# Mutations in an antibody Fv against sporulation protein YqfC

The binder covers a surface of Lachnospiraceae sporulation protein YqfC built mostly from β-strands. Tyrosines and isoleucines offer nonpolar contact there, alongside a few charged side chains and backbone groups available for hydrogen bonding.

Target sequence: MQNGLEQAKNHIADSAQIPKDVSMGMPILTITGDSELCVENYRRILEYTSERIRIQTRTGYIKIDGNRLTIIYYSNDDMKIIGKIGTIEYQ

Starting Fv: VH: QVQLVESGGGVVRPGRSLRLSCAASGFTFSEYNMNWVRQAPGKGLEWVAYISSDDGSSYYRDSVKGRFTISRDDSKNTLYLQMNSLRTEDTAVYYCARNYSNGGRKVQQLNIMDVWGLGTTVTVSS VL: DIVMTQSPLSLSVTPGEPASISCRSSQSRNEEKEAALIDWYLQKPGHSPQLLIYLNFHRFSGVPDRFSGSGSGTEYTLKISRVEAEDVGVYYCMQNRPNSATFGQGTKLEIK

Co-folded model of the target and the binder:
């Protein structure tokens, strides 16, 4: 009886301490059909051609293959790609 | 017609100040990021400074940090470069340049300079 | 710091002949090279620079299709398939980066 209540209090305290910056540091991909891709929290652009964009993220690499791929916006950690997206591969 | 016209250049001695202006017309100036680029006599192009239209954040080449200040007045469609503590190596033609924007969407952070002014000459000499 | 190196620094071309100008970004110490986003500018004699190619391979509005851009890794190329008299001037590559830019030293193109 005593253990159940203390475990419930501990779960509440643990959940309240989850750091948000861990979840906000992950790459976030937002895909609109096969024509637009927004990437949040990228680190580096490793390849950029009209057929391939390859990027480095916190958790690994993302390879985007397609046709007429164009970066139309980028900052230090966000970008928007348009074109014809064929594949998106986590590496 | 999209146009940028620089003014305020001149001949000054080292250690003095100048303020350059760039008058913009033919587009919605407040929506565009802007640059200053310079070209020393007989030399190539050199980026100097950048100012964002979003929040007015400014960025500089290392050799001018602390001496130059880029600013903008969107109500007057005018870009400025305040140049303090001028040195002989600052002698150049100074161009203002507009960043390319794709289709009137959120202002791009790509530093693609699609419109350039005519330039204004700054000479720093004893 | 990024360094952009153009080659050749000067080029003399017979009208109607092709021309090629290369631009090299500073090399990485390993095989993991950061890709460059390259723009190309032309400065005709007595004029301000004008945009030709942006983001490695896109022609700017009004630029003739005899101009093309290509490249990958650390080396990028501007090609002119048939040089015309109006193409005379100094060509600059520029590495595009968020909130900054780095120009190459320029390549002067002349007509023989």

All structures and binding effects described here are computed predictions, not measurements. Numbering is sequential along each chain rather than following an antibody scheme. Binder residues are marked heavy or light, and unmarked residues belong to the target. Each mutant is compared with the parent sequence, the best design up to that point.

## Light K33E

Light K33, in CDR-L1, only grazes target L46. In complex with the target, the mutant is predicted to be affinity-neutral, and it is not kept. The glutamate brushes R44 and L46, probably too lightly for the charge reversal to matter.

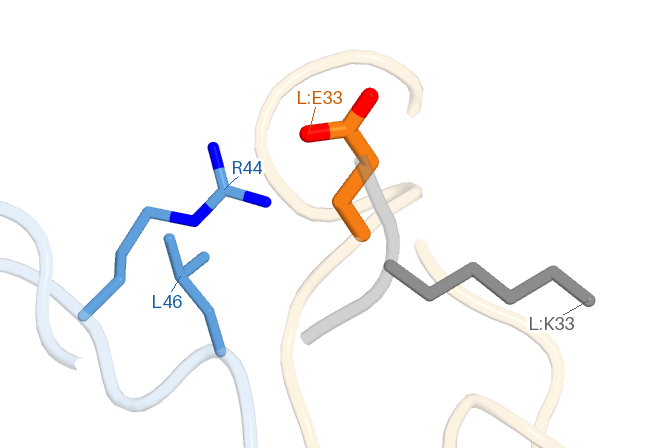
Light K33E beside target R44 and L46, with the old side chain gray, the new one orange and target residues blue. In every panel, a dashed line is a polar contact in that particular model; some don't hold up in repeat predictions, and the text doesn't count them.

## Light L55K + light R97N

Light L55, in CDR-L2, lightly touches Y48 and I71, while light R97, in CDR-L3, hydrogen-bonds through its backbone to Y74. Compared with the parent sequence, the pair produces looser predicted binding and is dropped. No reliable pose emerges. A charge beside nonpolar target residues may be costly, but neither mutation is tested alone.

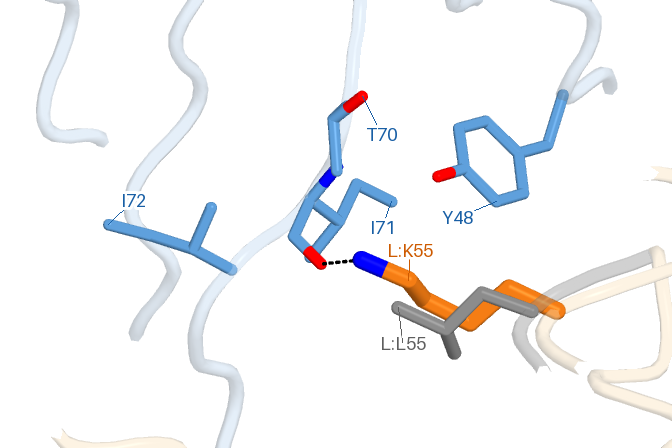
Light L55K with target Y48, T70, I71 and I72.

## Light E32D + light L37F

In CDR-L1, light E32 hydrogen-bonds to Q56 and light L37 rests against Y48 and Y74. The computed verdict is reduced binding, so the parent sequence stays. The mutant cannot be placed with confidence. Aspartate may fall short of Q56, or phenylalanine may crowd the tyrosines.

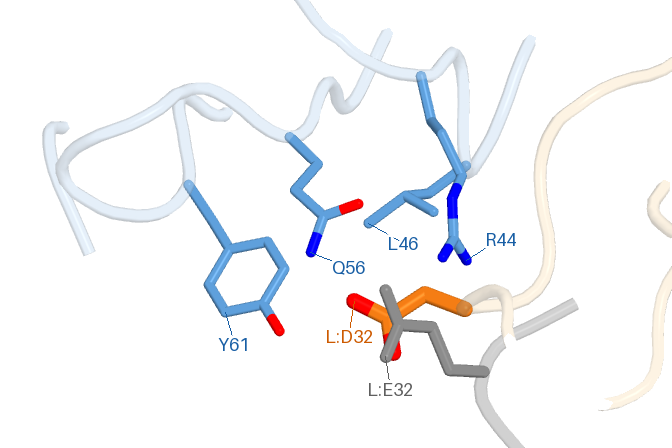
Light E32D, overlaid on the earlier design's pose, with target R44, L46, Q56 and Y61.

## Heavy Q109F

Heavy Q109, in CDR-H3, makes marginal contact with Y74 and S75. With phenylalanine there, the binder is expected to bind about as well as before, and the mutation is left out. The ring lies against Y73, Y74 and S75, and light L55 settles onto Y48. These added contacts bring no clear benefit.

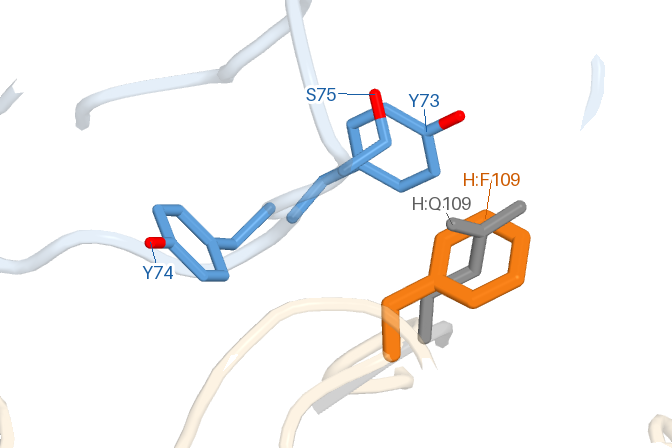
Heavy Q109F with target Y73, Y74 and S75.

## Heavy R105S

Heavy R105, in CDR-H3, sits near target K80, another positive charge. Serine is modelled as an affinity-neutral change and is not carried forward. It makes no lasting target contact, which suggests that the repulsion it removes is weak, perhaps because water screens it.

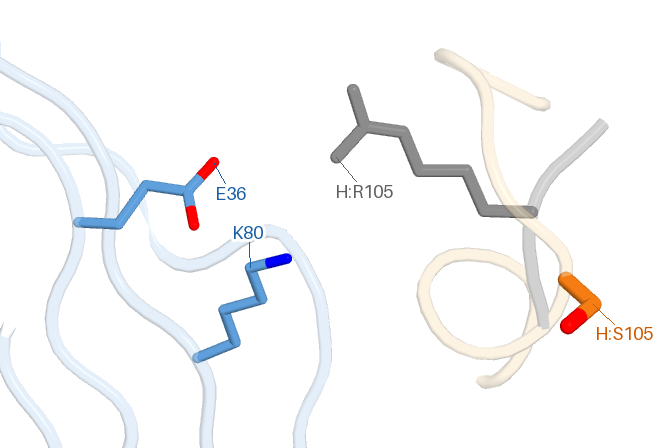
Heavy R105S with target E36 and K80.

## Heavy Q109L

Leucine replaces the glutamine that skims Y74 and S75. Against the parent sequence, it produces equivalent predicted binding and is set aside. Leucine sits against S75, but, as with phenylalanine, extra nonpolar surface here seems to earn little.

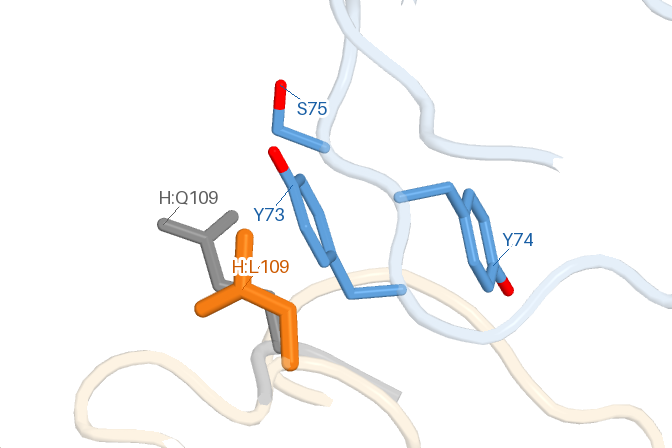
Heavy Q109L with target Y73, Y74 and S75.

## Heavy D54S + light H58N

Heavy D54, in CDR-H2, has no stable target contact, while light H58, in CDR-L2, rests on T70 and hydrogen-bonds to it. The predicted verdict is improved binding, and this mutant becomes the parent sequence.

Light N58 keeps the T70 interactions and adds a hydrogen bond to the I71 backbone. Light L55 now meets I71 and Y73 and bonds through its backbone to Y48, although light A35 loses L46 and light F57 loses S50. A compact amide plausibly suits the strand's backbone better than a histidine ring. Heavy S54 still makes no stable contact, but its contribution cannot be excluded.

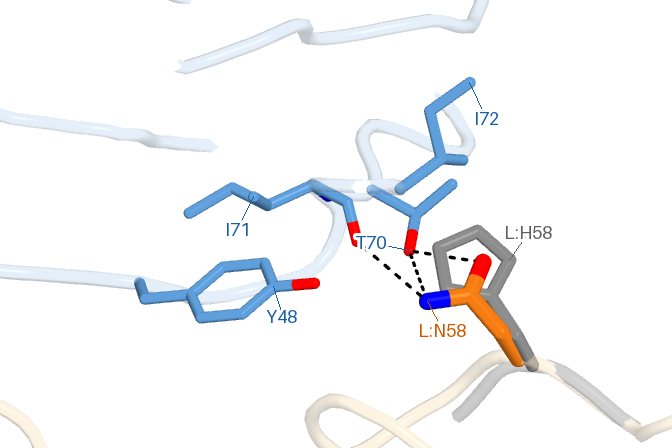
Light H58N, with the old binder overlaid on the new pose, beside target Y48, T70, I71 and I72.

## Light E34Y + light N96M

In the new parent sequence, light E34 in CDR-L1 grazes R44 and I45, and light N96 in CDR-L3 has no consistent contact. After both mutations, the binder ends up binding far worse in the prediction, and neither is kept. With no dependable pose, the cause is uncertain, though both side chains become larger and less polar.

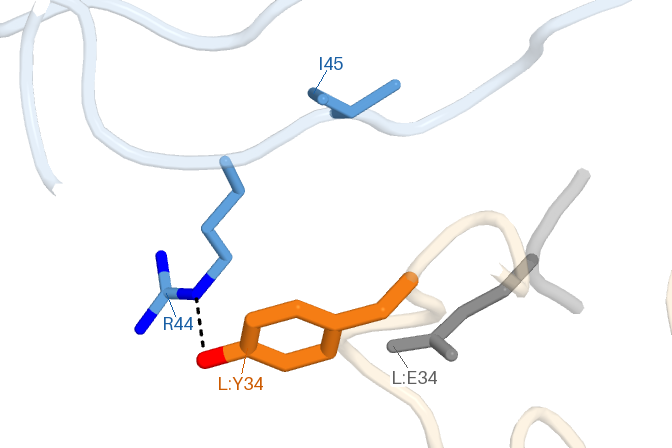
Light E34Y with target R44 and I45.

## Light L37Y + light R97L

Light L37 nestles among I45, Y48 and Y74, while light R97 now lacks a regular target partner. The pair is predicted to be a strongly affinity-reducing change and is discarded. The pose is uncertain. Both mutants with a ring at light 37 fare poorly, hinting at a leucine-sized space, though each carries a second mutation.

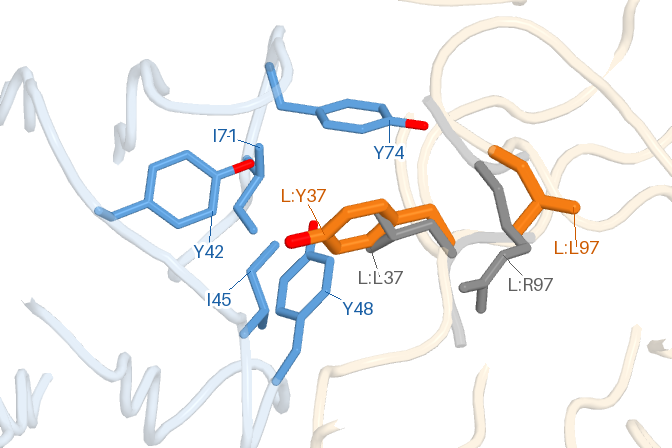
Light L37Y + light R97L, overlaid on the earlier design's pose, with target Y42, I45, Y48, I71 and Y74.

## Heavy Q109S + light E34Y

Heavy Q109 now lies against N76 and hydrogen-bonds to its side chain and backbone, while light E34 brushes R44 and I45. Relative to the parent sequence, the mutations produce looser computed binding and are dropped.

Heavy S109 forms a backbone-to-backbone hydrogen bond with Y74, light Y34 contacts and hydrogen-bonds to R44, and light L55 loses Y73. The gains may not repay losing the N76 bonds or the negative charge near R44.

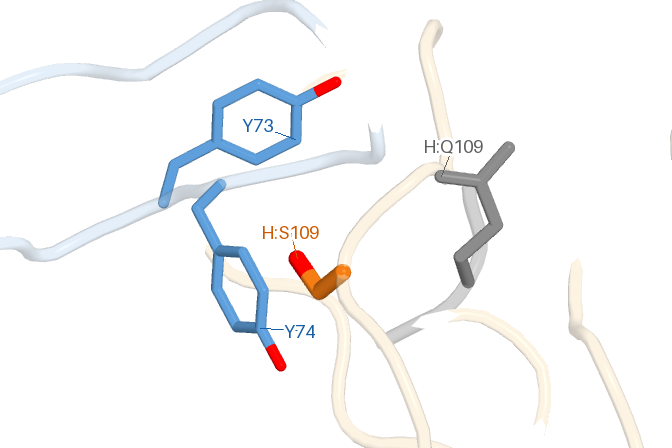
Heavy Q109S, with the old binder overlaid on the new pose, beside target Y73 and Y74.

## Heavy N102Y + light F57T

Heavy N102, in CDR-H3, touches Y73, and light F57, in CDR-L2, covers Y48 and T49. The modelled verdict is greatly reduced binding, so the parent sequence stands. No trustworthy pose is available. Threonine probably cannot replace the ring's broad contact, and the added tyrosine may also crowd Y73.

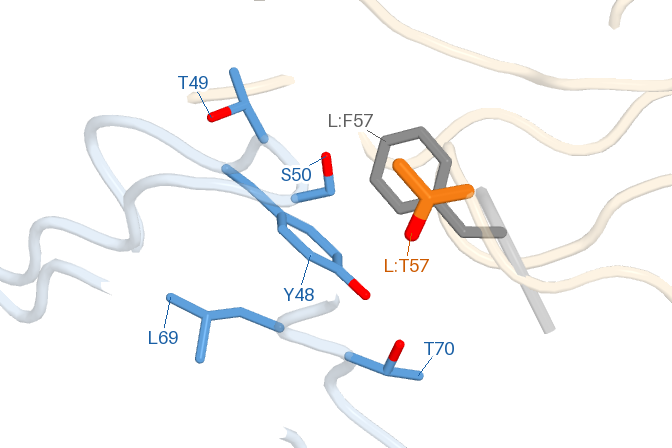
Light F57T with target Y48, T49, S50, L69 and T70.

## Light F57S + light N96M

Light F57 leans on Y48 and T49, whereas light N96 has no settled contact. As for this pair, the binder is predicted to end up binding worse, and it is not adopted.

Light S57 only grazes T70, and light M96 only grazes Y74. Heavy L110 gains Y73, but heavy Q109 no longer rests on N76, and the hydrogen bonds from light L55 to Y48 and light N58 to T70 disappear. Removing the ring may unseat its neighbours in CDR-L2.

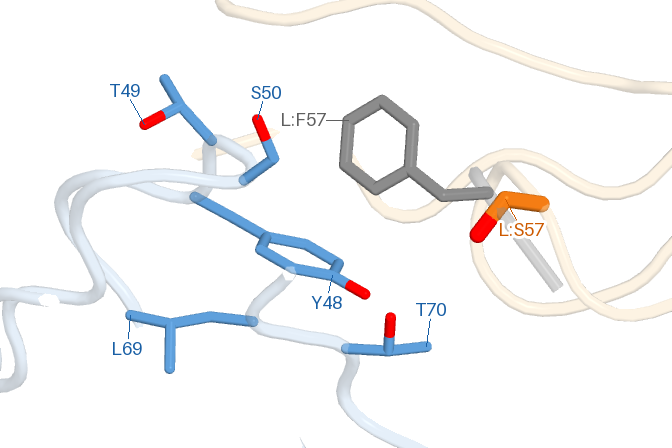
Light F57S with target Y48, T49, S50, L69 and T70.

## Light F57I + light N96I

Isoleucine replaces both the ring over Y48 and T49 and the unengaged asparagine. The mutant is computed to be affinity-reducing and is not kept. Light I57 meets T70 instead, light I96 meets Y74, and heavy Q109 loses its packing against N76. Hydrophobicity alone seems insufficient at light 57, although the second mutation may share responsibility.

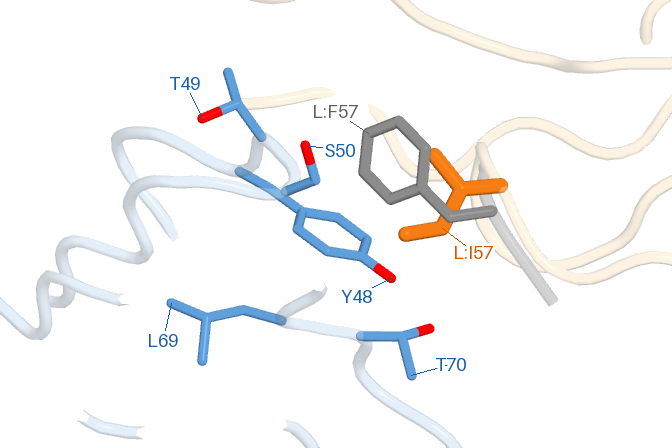
Light F57I with target Y48, T49, S50, L69 and T70.

## Heavy L110G

Heavy L110, in CDR-H3, presses against Y74. Compared with the parent sequence, glycine produces much tighter predicted binding, and the mutant becomes the new parent sequence.

Glycine itself scarcely reaches Y74. Elsewhere, light E32 gains contact with L46 and framework residue light Y76 hydrogen-bonds to the Y48 backbone, while light L55 loses Y73. Less bulk, or greater backbone freedom, probably lets the Fv seat more favourably.

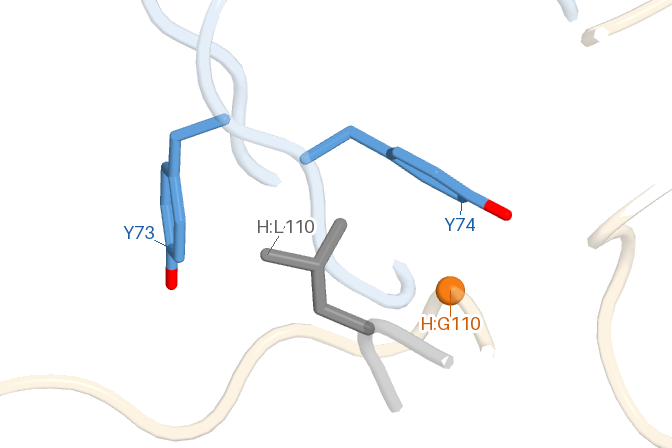
Heavy L110G with target Y73 and Y74.

## Light F57R

Light F57 still covers Y48 and T49. The predicted verdict on arginine is reduced binding, so phenylalanine stays. Light R57 contacts S50 instead, and light L55 regains Y73, but light Y76 loses its bond to Y48. This single mutation supports the inference that a flat ring suits the Y48 patch.

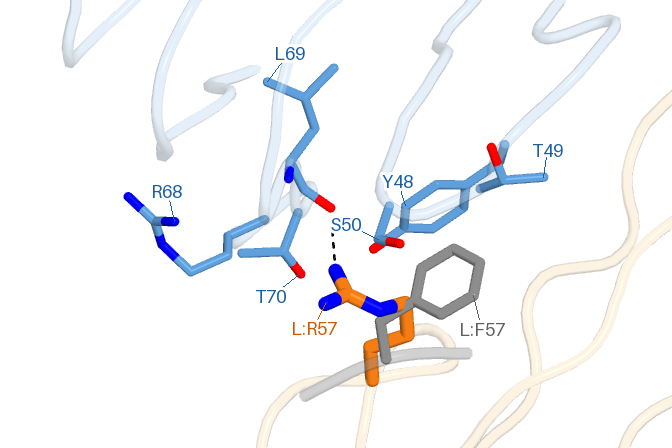
Light F57R with target Y48, T49, S50, R68, L69 and T70.

## Heavy N102I + heavy Q108L

In CDR-H3, heavy N102 now skims I72, while heavy Q108 rests on Y73 and hydrogen-bonds to the backbone of I72 and Y74. With both replaced, the binder ends up binding far worse in the model, and the pair is rejected.

Heavy I102 meets I72, but heavy L108 merely brushes Y74 and S75, and light Y76 loses its Y48 bond. Heavy G110 gains a backbone bond with Y74, which light N96 and light P98 also now lie against. Leucine's side chain cannot hydrogen-bond, a likely cause of the loss, though not one tested alone.

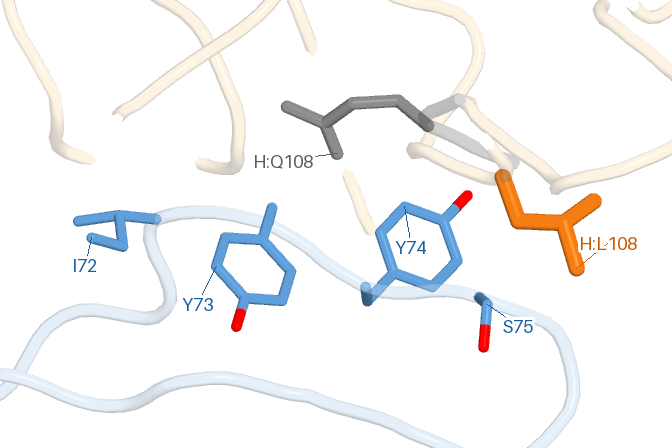
Heavy Q108L with target I72, Y73, Y74 and S75.

## Heavy D54S + heavy L110G + light H58N

The best design overall carries these three mutations. It is predicted to bind far better than the starting Fv, with a confidently modelled interface.

Final Fv: VH: QVQLVESGGGVVRPGRSLRLSCAASGFTFSEYNMNWVRQAPGKGLEWVAYISSSDGSSYYRDSVKGRFTISRDDSKNTLYLQMNSLRTEDTAVYYCARNYSNGGRKVQQGNIMDVWGLGTTVTVSS VL: DIVMTQSPLSLSVTPGEPASISCRSSQSRNEEKEAALIDWYLQKPGHSPQLLIYLNFNRFSGVPDRFSGSGSGTEYTLKISRVEAEDVGVYYCMQNRPNSATFGQGTKLEIK

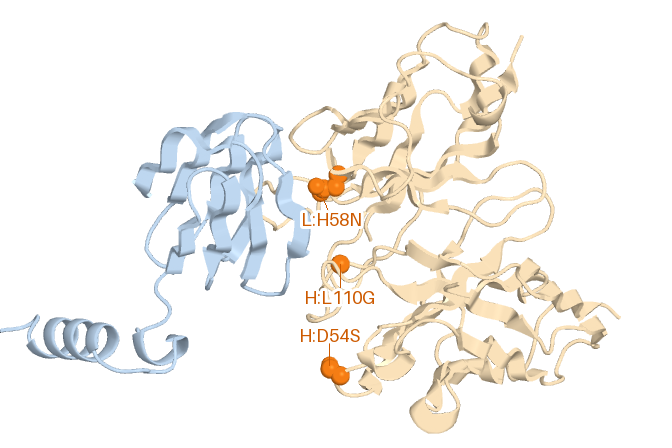
The whole final complex, with the target pale blue, the binder pale orange and side chains that differ from the start as orange spheres.

## What the predictions favor on YqfC

The predictions favor amides that reach the target's backbone: light N58 at I71, heavy Q108 at I72 and Y74, and heavy Q109 at N76, although heavy 109 tolerates phenylalanine or leucine in the starting Fv. Backbone pairing of light A35 with I45 and heavy Q109 with Y74 extends this network, as do hydrogen bonds from light Y76 to Y48 and light N96 to Y74.

Around Y48 and Y74, they favor leucines at light 37 and light 55, an aromatic ring at light 57, and glycine over leucine at heavy 110. Acidic light E32 and light E34 form salt bridges with R44 in the final model.

The best-supported things to avoid are replacing light F57 with a nonaromatic residue and restoring heavy L110. Paired mutations also caution against rings at light 34 or light 37, a charge at light 55, and nonpolar replacements at light 96 or heavy 108. Peripheral charge changes at light 33 and heavy 105 make little predicted difference.